A minibinder for a 4Fe-4S ferredoxin domain

The target is the 4Fe-4S ferredoxin iron-sulfur binding domain-containing protein from Thermodesulfobium.

Target sequence: MRLKINPKKCIGCQKCMDACKEINNSPESRIFISKNESTESFKITYCTMCGICEKVCPVKAIDRRKGVIDINPDACVGCKTCYYMCPFGAIEMISRQSTHYVKIIAQKCNLCEKNNFVAACAQACPTEAIVQAAAISTE

Starting binder: QIEFFEKFFKVNPETYKKKEPLIEEYRELRKNGMSKEEFEKYIKFVDENADYFIEVGKKIIKQ

Folding the sequences together gives this model.
């Protein structure tokens, strides 16, 4: 279910980001490609589903279900603890419009839950820099 | 690196607001790589101190 990343295969095409935006009907991707200009190499920023964000959320807005860590946007209060604590920088703070104010909430990859956990970024990657792997073991 | 988290998150919420730009810089630097050993140490540190980080978050909410 989770992603396997080989950045050495990345060509910087950003099709993964476009696919992520489209499947989520969102202007903001949850996976990111950046280029190191000095080495001409690419970095892929993504959620490994490690669960650190769940462990530190003070309002329990973050849960694990079927091996996927997901943030409930209705429960999130915008404290930024998960954003700062993520070891990979894979959580972003985004604006969410409300009737009375702009609400800032955390957003992260949920392995395309609404696409039956079929990762659009992996399907879009032409070089297998991003692939979706089955569970590592039955343990 | 773990020392940075200990020093930073043990300050009161008001001091935390003053330090936020430095936290942003540290977060960006961390994206550049964390060795397997560093990552395992970080997970252990979070597991051993989860209640503390939860309490820091609660104090931030009450600001």
């Amino acid at each position: 279910m989770r992603l396997k990343i080989n950045p050495k295969k990345c060509i910087g095409c950003q099709k993964c980001m476009d696919a992520c935006k489209e499947i989520n009907n969102s202007p903001e991707s949850r996976i990111f490609i950046s280029k190191n200009e000095s080495t001409e190499s690419f970095k892929i920023t993504y959620c490994t589903m490690c669960g650190i964000c769940e462990k530190v959320c003070p309002v329990k807005a973050i849960d694990r279900r079927k091996g996927v860590i997901d943030i409930n946007p209705d429960a999130c209060v915008g404290c930024k603890t998960c954003y700062y604590m993520c070891p990979f920088g894979a959580i972003e703070m985004i604006s969410r419009q409300s009737t009375h104010y702009v609400k800032i909430i955390a957003q992260k990859c949920n392995l395309c839950e609404k696409n039956n956990f079929v990762a659009a970024c992996a399907q879009a990657c032409p070089t297998e820099a991003i692939v979706q792997a089955a569970a590592i073991s039955t343990e | 690196q773990i020392e940075f988290f200990e020093k930073f998150f043990k300050v009161n919420p008001e001091t935390y607001k003053k330090k936020e730009p430095l936290i942003e810089e540290y977060r960006e630097l961390r994206k550049n790589g964390m060795s397997k050993e560093e990552f395992e140490k970080y997970i252990k540190f979070v597991d051993e101190n989860a209640d503390y980080f939860i309490e820091v978050g609660k104090k931030i909410i009450k600001q």

All structures here are computer models, and every effect on binding is predicted from them rather than measured.

If the binder takes on F39Y, its engagement with the target will likely be impaired. Phe39, in the binder's third helix, rests against the target's Cys50, Pro87 and Phe88. Tyrosine adds a hydroxyl that may be poorly accommodated in this nonpolar patch, though the candidate has no dependable modelled pose to confirm it. The starting binder remains the working design.

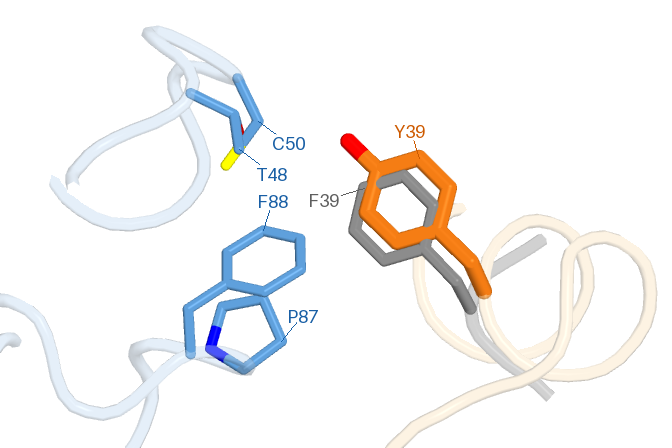
The F39Y swap beside the target's Cys50, Pro87 and Phe88, with the old side chain gray, the new one orange and target residues blue. Here and below, any dashes link polar atoms that lie close in one sampled model; the text follows the consensus of the predictions, so the two can differ.

According to the prediction, R27W+I43E+F53T makes the binder worse at holding the target. Binder Arg27 hydrogen-bonds to the target backbone at Tyr83, Gly89 and Ile91 and forms a salt bridge with Glu92, a network tryptophan cannot reproduce. The other swaps put polar groups where the binder covers the target's Ile52, Val56 and Met85. The new pose is uncertain, and any of the three could be responsible.

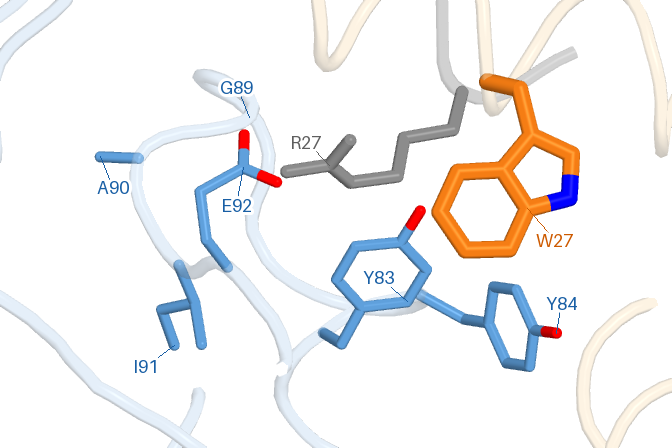
R27W near the target's Tyr83, Gly89, Ile91 and Glu92, with the candidate laid onto the earlier design's pose.

Should F5W+Y16F+I43V+I61L be made, recognition of the target is expected to deteriorate sharply. These binder positions meet, respectively, the target's Met85, Tyr84, Ile52, and Pro58 with Val77. Each swap is conservative, yet the candidate cannot be placed reliably. Together they may spoil a fit that depends on shape as well as hydrophobicity.

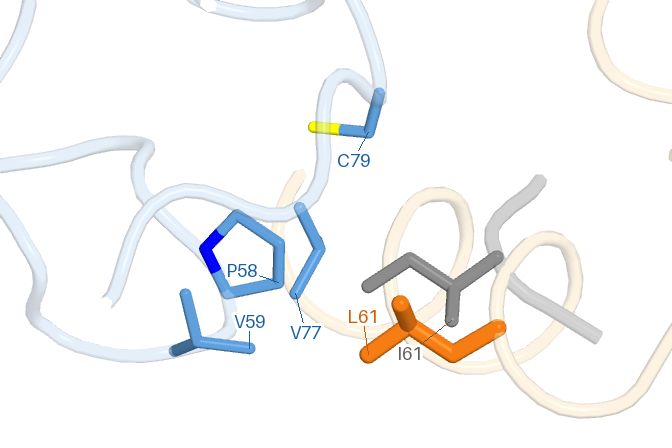
I61L beside the target's Pro58 and Val77.

If the binder takes on N32R+A50E+K58Y+I60E, its engagement will likely be severely impaired. The first three positions only graze the target, while binder Ile60 lies against its Cys79. No trustworthy pose emerges. Glutamate beside that cysteine could be costly, as could larger side chains at the rim.

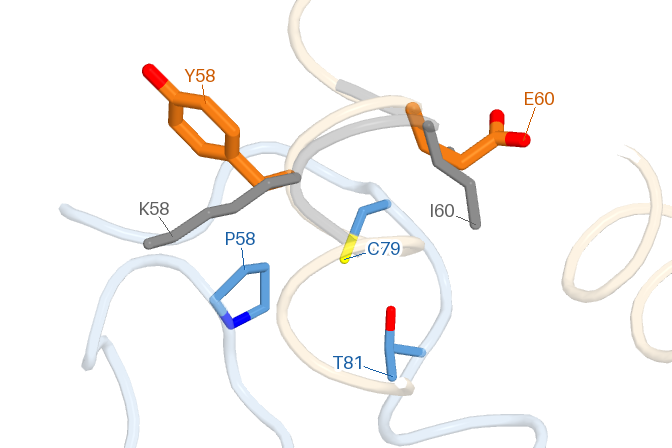
I60E and K58Y near the target's Pro58, Cys79 and Thr81.

According to the prediction, F5Y+P21E+I43L makes the binder better at holding the target. Binder Leu43 keeps the isoleucine's contact with the target's Ile52 and also reaches Lys55. Tyr5 gives up the phenylalanine's contact with target Met85, which binder Ile23 now touches. Position 21 has no steady contact before or after, but replacing proline may steady the second helix. Binder Glu20 loses its salt bridge to target Lys80, and Glu24 its hydrogen bond to Tyr83, so broader nonpolar contact may outweigh these polar links. No one swap can be credited, and all three enter the working design.

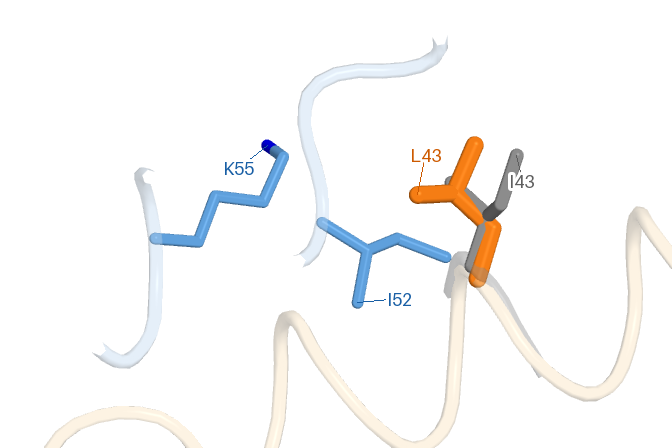
I43L beside the target's Ile52 and Lys55.

Should I23M+Y42L+L43K+V46W be made, recognition is predicted to deteriorate greatly. Binder Tyr42 lies against the target's Ile52 and Pro87 and hydrogen-bonds to the backbone of Met85, a bond leucine's side chain cannot supply. The binder's Lys43 would bring like charge toward target Lys55, Trp46 could crowd Ile52, and Met23 alters the surface facing Tyr84. Without a credible pose, these remain possibilities.

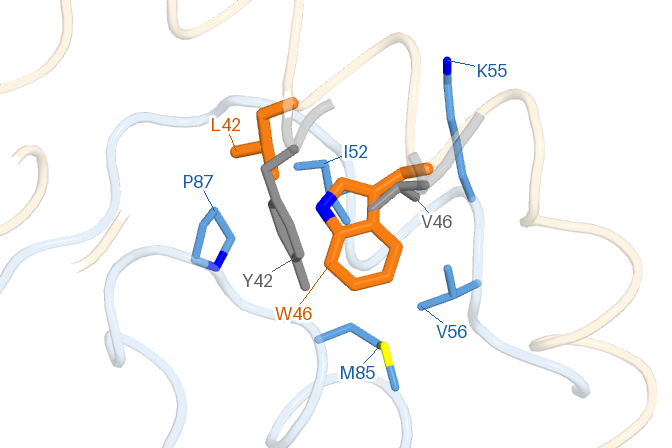
V46W and Y42L among the target's Ile52, Lys55, Met85 and Pro87.

If the binder takes on R27L+F53P+I61Y, its engagement will likely be greatly impaired. The original residues touch the target's Tyr84, Val56 with Met85, and Pro58 with Val77, respectively. Proline at 53 both removes an aromatic contact and threatens the binder's third helix. It is a natural suspect, but it is not tested alone and the binding geometry is unresolved.

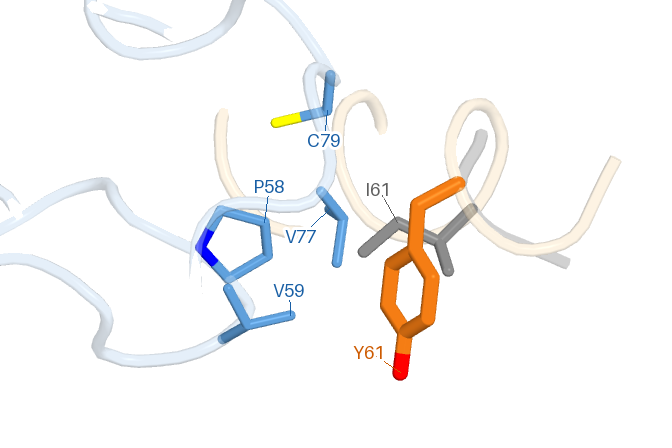
I61Y near the target's Pro58 and Val77.

According to the prediction, F39L makes the binder worse at holding the target. Leucine still meets the target's Pro87 and Phe88 but misses Cys50 and Ile52, both of which the phenylalanine reaches. Binder Val46 also loses touch with target Lys55, while Arg27 gains Tyr83. In this setting the smaller side chain appears to underfill the patch, and the working design keeps Phe39.

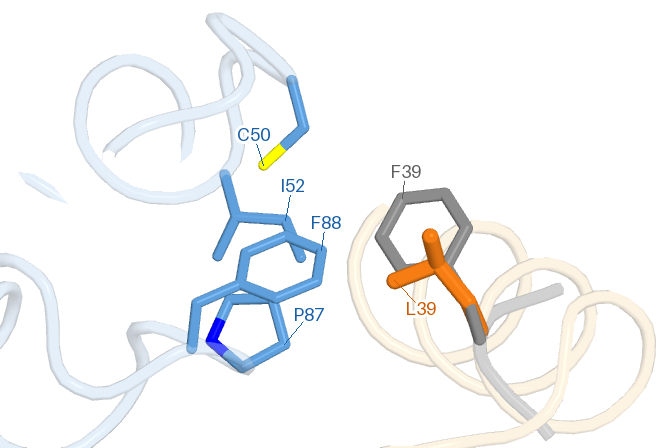
F39L with the target's Cys50, Ile52, Pro87 and Phe88.

Should R30G be made, recognition is expected to improve. Arg30, in the binder's second helix, hydrogen-bonds to the target backbone at Cys86 and Pro87 and leans on Pro87 and Phe88. Glycine merely brushes the target's Lys43 and Pro87, and binder Met34 and Phe39 lose their close contact with Pro87 too. These losses do not explain the gain; perhaps the bulky, charged arginine is awkward to bury against this loop. Gly30 joins the working design.

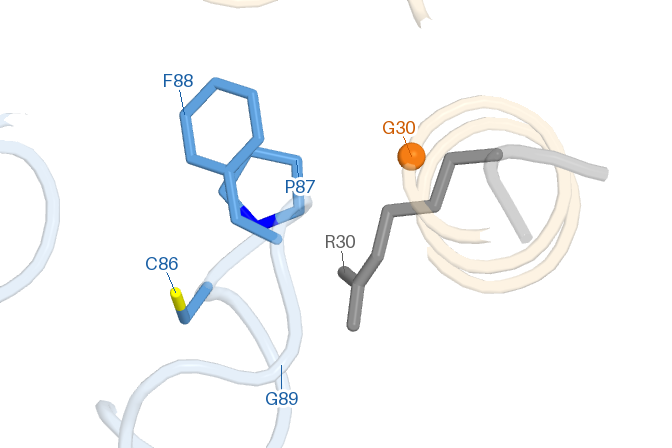
R30G beside the target's Cys86, Pro87 and Phe88.

If the binder takes on F39Y+F53V+K58A, its engagement will likely be badly impaired. The hydroxyl at 39, already unfavorable alone, returns where the binder meets the target's Cys50, Ile52 and Phe88. Valine at 53 offers less surface to target Val56 and Met85, while binder Lys58 has little contact to lose. The model settles on no clear arrangement.

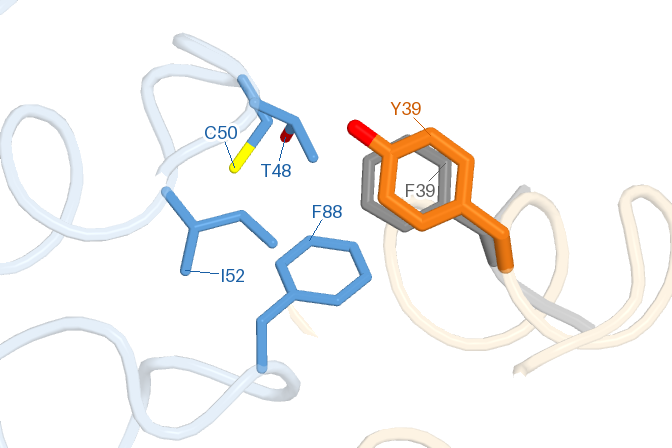
F39Y near the target's Cys50, Ile52 and Phe88.

According to the prediction, Y5F+E6L+E21P+L43I makes the binder much worse at holding the target. This undoes the three swaps adopted together earlier and adds a leucine at 6. Of the four binder residues replaced, only Leu43 steadily touches the target, at Lys55. The pose becomes doubtful, and the cause may lie in the binder's own helices as much as at the interface.

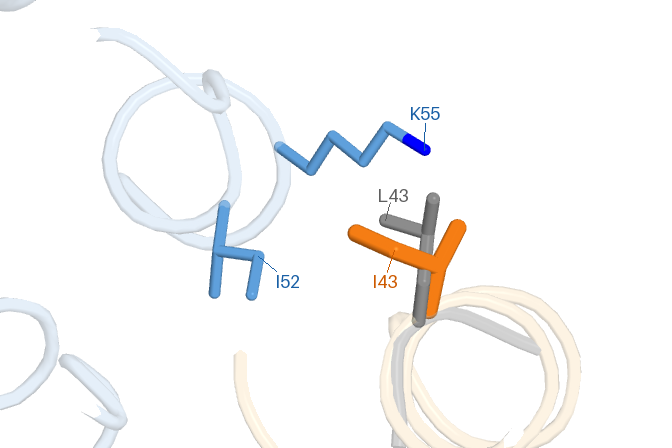
L43I beside the target's Ile52 and Lys55.

Should E24D+M34T+Y42F+A50G be made, recognition is predicted to deteriorate markedly. Binder Glu24 hydrogen-bonds to the target's Tyr84, which the shorter aspartate may not reach. Phe42 lacks the hydroxyl for bonding to the target's Met85 backbone, and the other two swaps trim marginal contacts. No convincing complex results, so the effects cannot be separated.

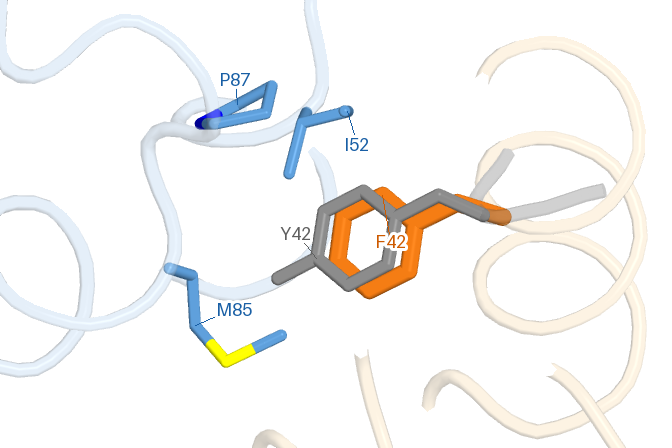
Y42F with the target's Ile52, Met85 and Pro87.

If the binder takes on M34Y, its engagement will likely be strongly impaired. Met34, in the loop between the binder's second and third helices, only skims the target's Pro87. Losing so light a contact hardly explains the result. A rigid ring may not fit where flexible methionine does, though the pose is too uncertain to tell.

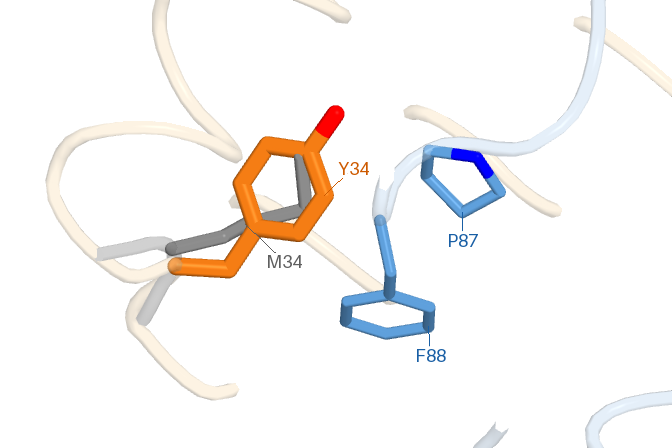
M34Y near the target's Pro87 and Phe88.

According to the prediction, R27H+Y42F+L43E+K58R makes the binder far worse at holding the target. Binder Arg27 now lies along the target's Tyr84 and hydrogen-bonds to its backbone, a reach histidine may lack. The hydroxyl at 42 is again removed, and glutamate replaces the leucine beside target Lys55. Opposite charges there evidently do not rescue the candidate, whose placement is unreliable.

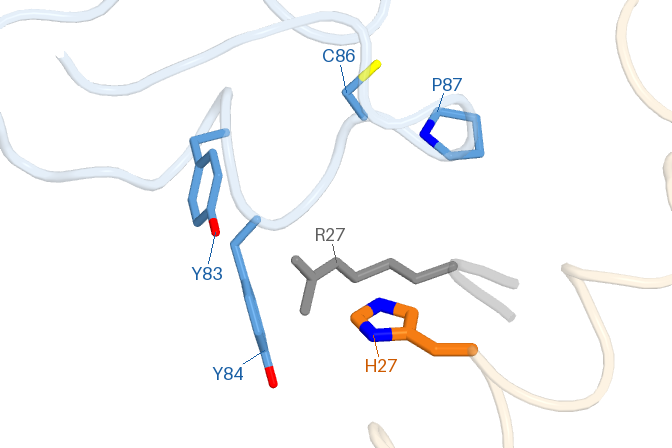
R27H near the target's Tyr83 and Tyr84, with the candidate laid onto the earlier design's pose.

Should Y42F+I54P+G57A be made, recognition is expected to deteriorate steeply. Besides dropping the hydroxyl at 42, this puts proline into the third helix, where binder Ile54 covers the target's Val56 and Pro58. Alanine at 57 adds a methyl close to the target's Pro58, Cys79 and Thr81. A broken helix or crowding could contribute, but there is no firm pose to inspect.

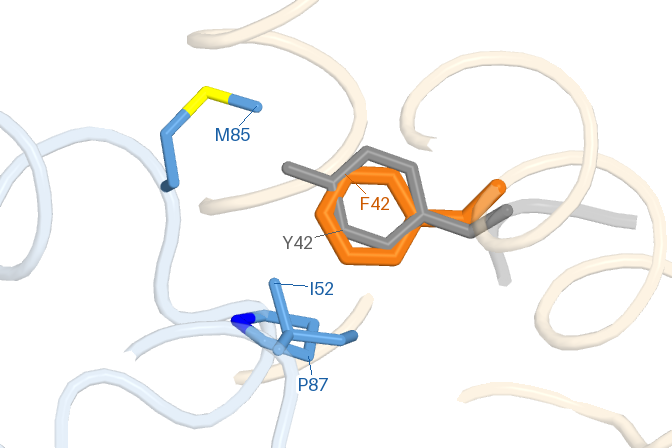
Y42F beside the target's Ile52, Met85 and Pro87.

If the binder takes on F4I+E20L+F39L+Y52F, its engagement will likely be enhanced. Binder Leu20 settles against the target's Tyr84, which the glutamate scarcely reaches, and its nonpolar surface plausibly suits that ring. Leu39 holds the target's Cys50 and Phe88 but not Ile52, while binder Met34 gains Pro87 and Phe88. Binder positions 4 and 52 make no steady contact either way. Since F39L was unfavorable alone, its effect may depend on Gly30, or the other swaps may outweigh it. All four pass into the working design.

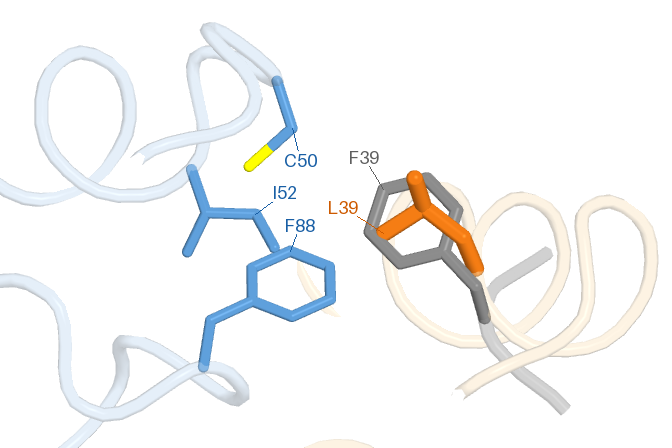
F39L near the target's Cys50, Ile52 and Phe88.

According to the prediction, I4A+L20F+I54T+I61V makes the binder worse at holding the target. Binder Phe20 still meets the target's Tyr84, Thr54 still meets Val56 and Pro58, and Val61 keeps Val77 while trading Pro58 for Cys79. New contacts even appear elsewhere, so the contact pattern does not explain the decline. Shrinking three isoleucines may loosen the interface or the binder's core.

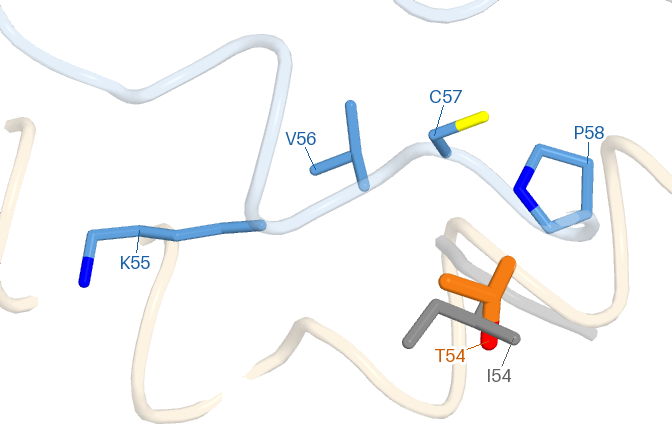
I54T beside the target's Val56 and Pro58.

The best design overall therefore carries F4I+F5Y+E20L+P21E+R30G+F39L+I43L+Y52F. It has a confidently modelled interface and is predicted to bind far better than the starting binder.

Final binder: QIEIYEKFFKVNPETYKKKLELIEEYRELGKNGMSKEELEKYLKFVDENADFFIEVGKKIIKQ

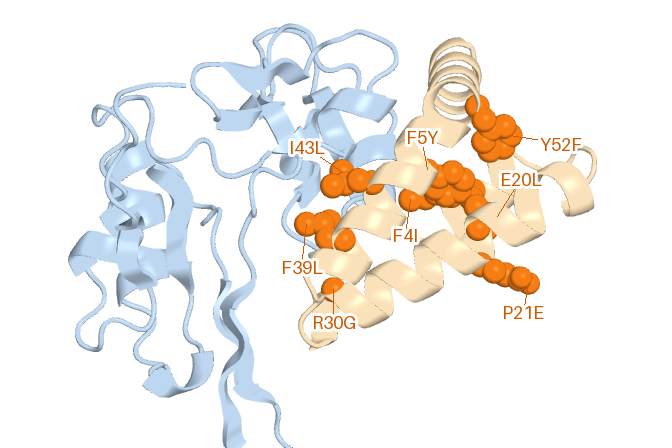
The final complex, with the target pale blue, the binder pale orange and side chains that differ from the start as orange spheres.

The predictions favor a largely nonpolar binding face with a few well-placed polar groups. Around the target's Tyr84, they favor binder Leu20 and Ile23, with Glu24 and Arg27 supplying hydrogen bonds. At the target's Cys50, Pro87 and Phe88, they favor flexible Met34, a hydrophobic residue at 39 (phenylalanine or leucine, depending on context) and glycine over arginine at 30. Along the binder's third helix, Tyr42 bonds to the target's Met85 backbone, Leu43 and Val46 cover its Ile52, and Asp47 pairs with its Lys55. Binder Phe53, Ile54, Ile60 and Ile61 extend the hydrophobic cover over the target's Val56, Pro58, Val77 and Cys79.

The clearest things to avoid are tyrosines at binder positions 34 and 39, each unfavorable alone. The predictions also disfavor replacing Tyr42 or Arg27, charge at 43 or 60, proline in the third helix and smaller residues at 53, 54 or 61, though these were tested only alongside other swaps.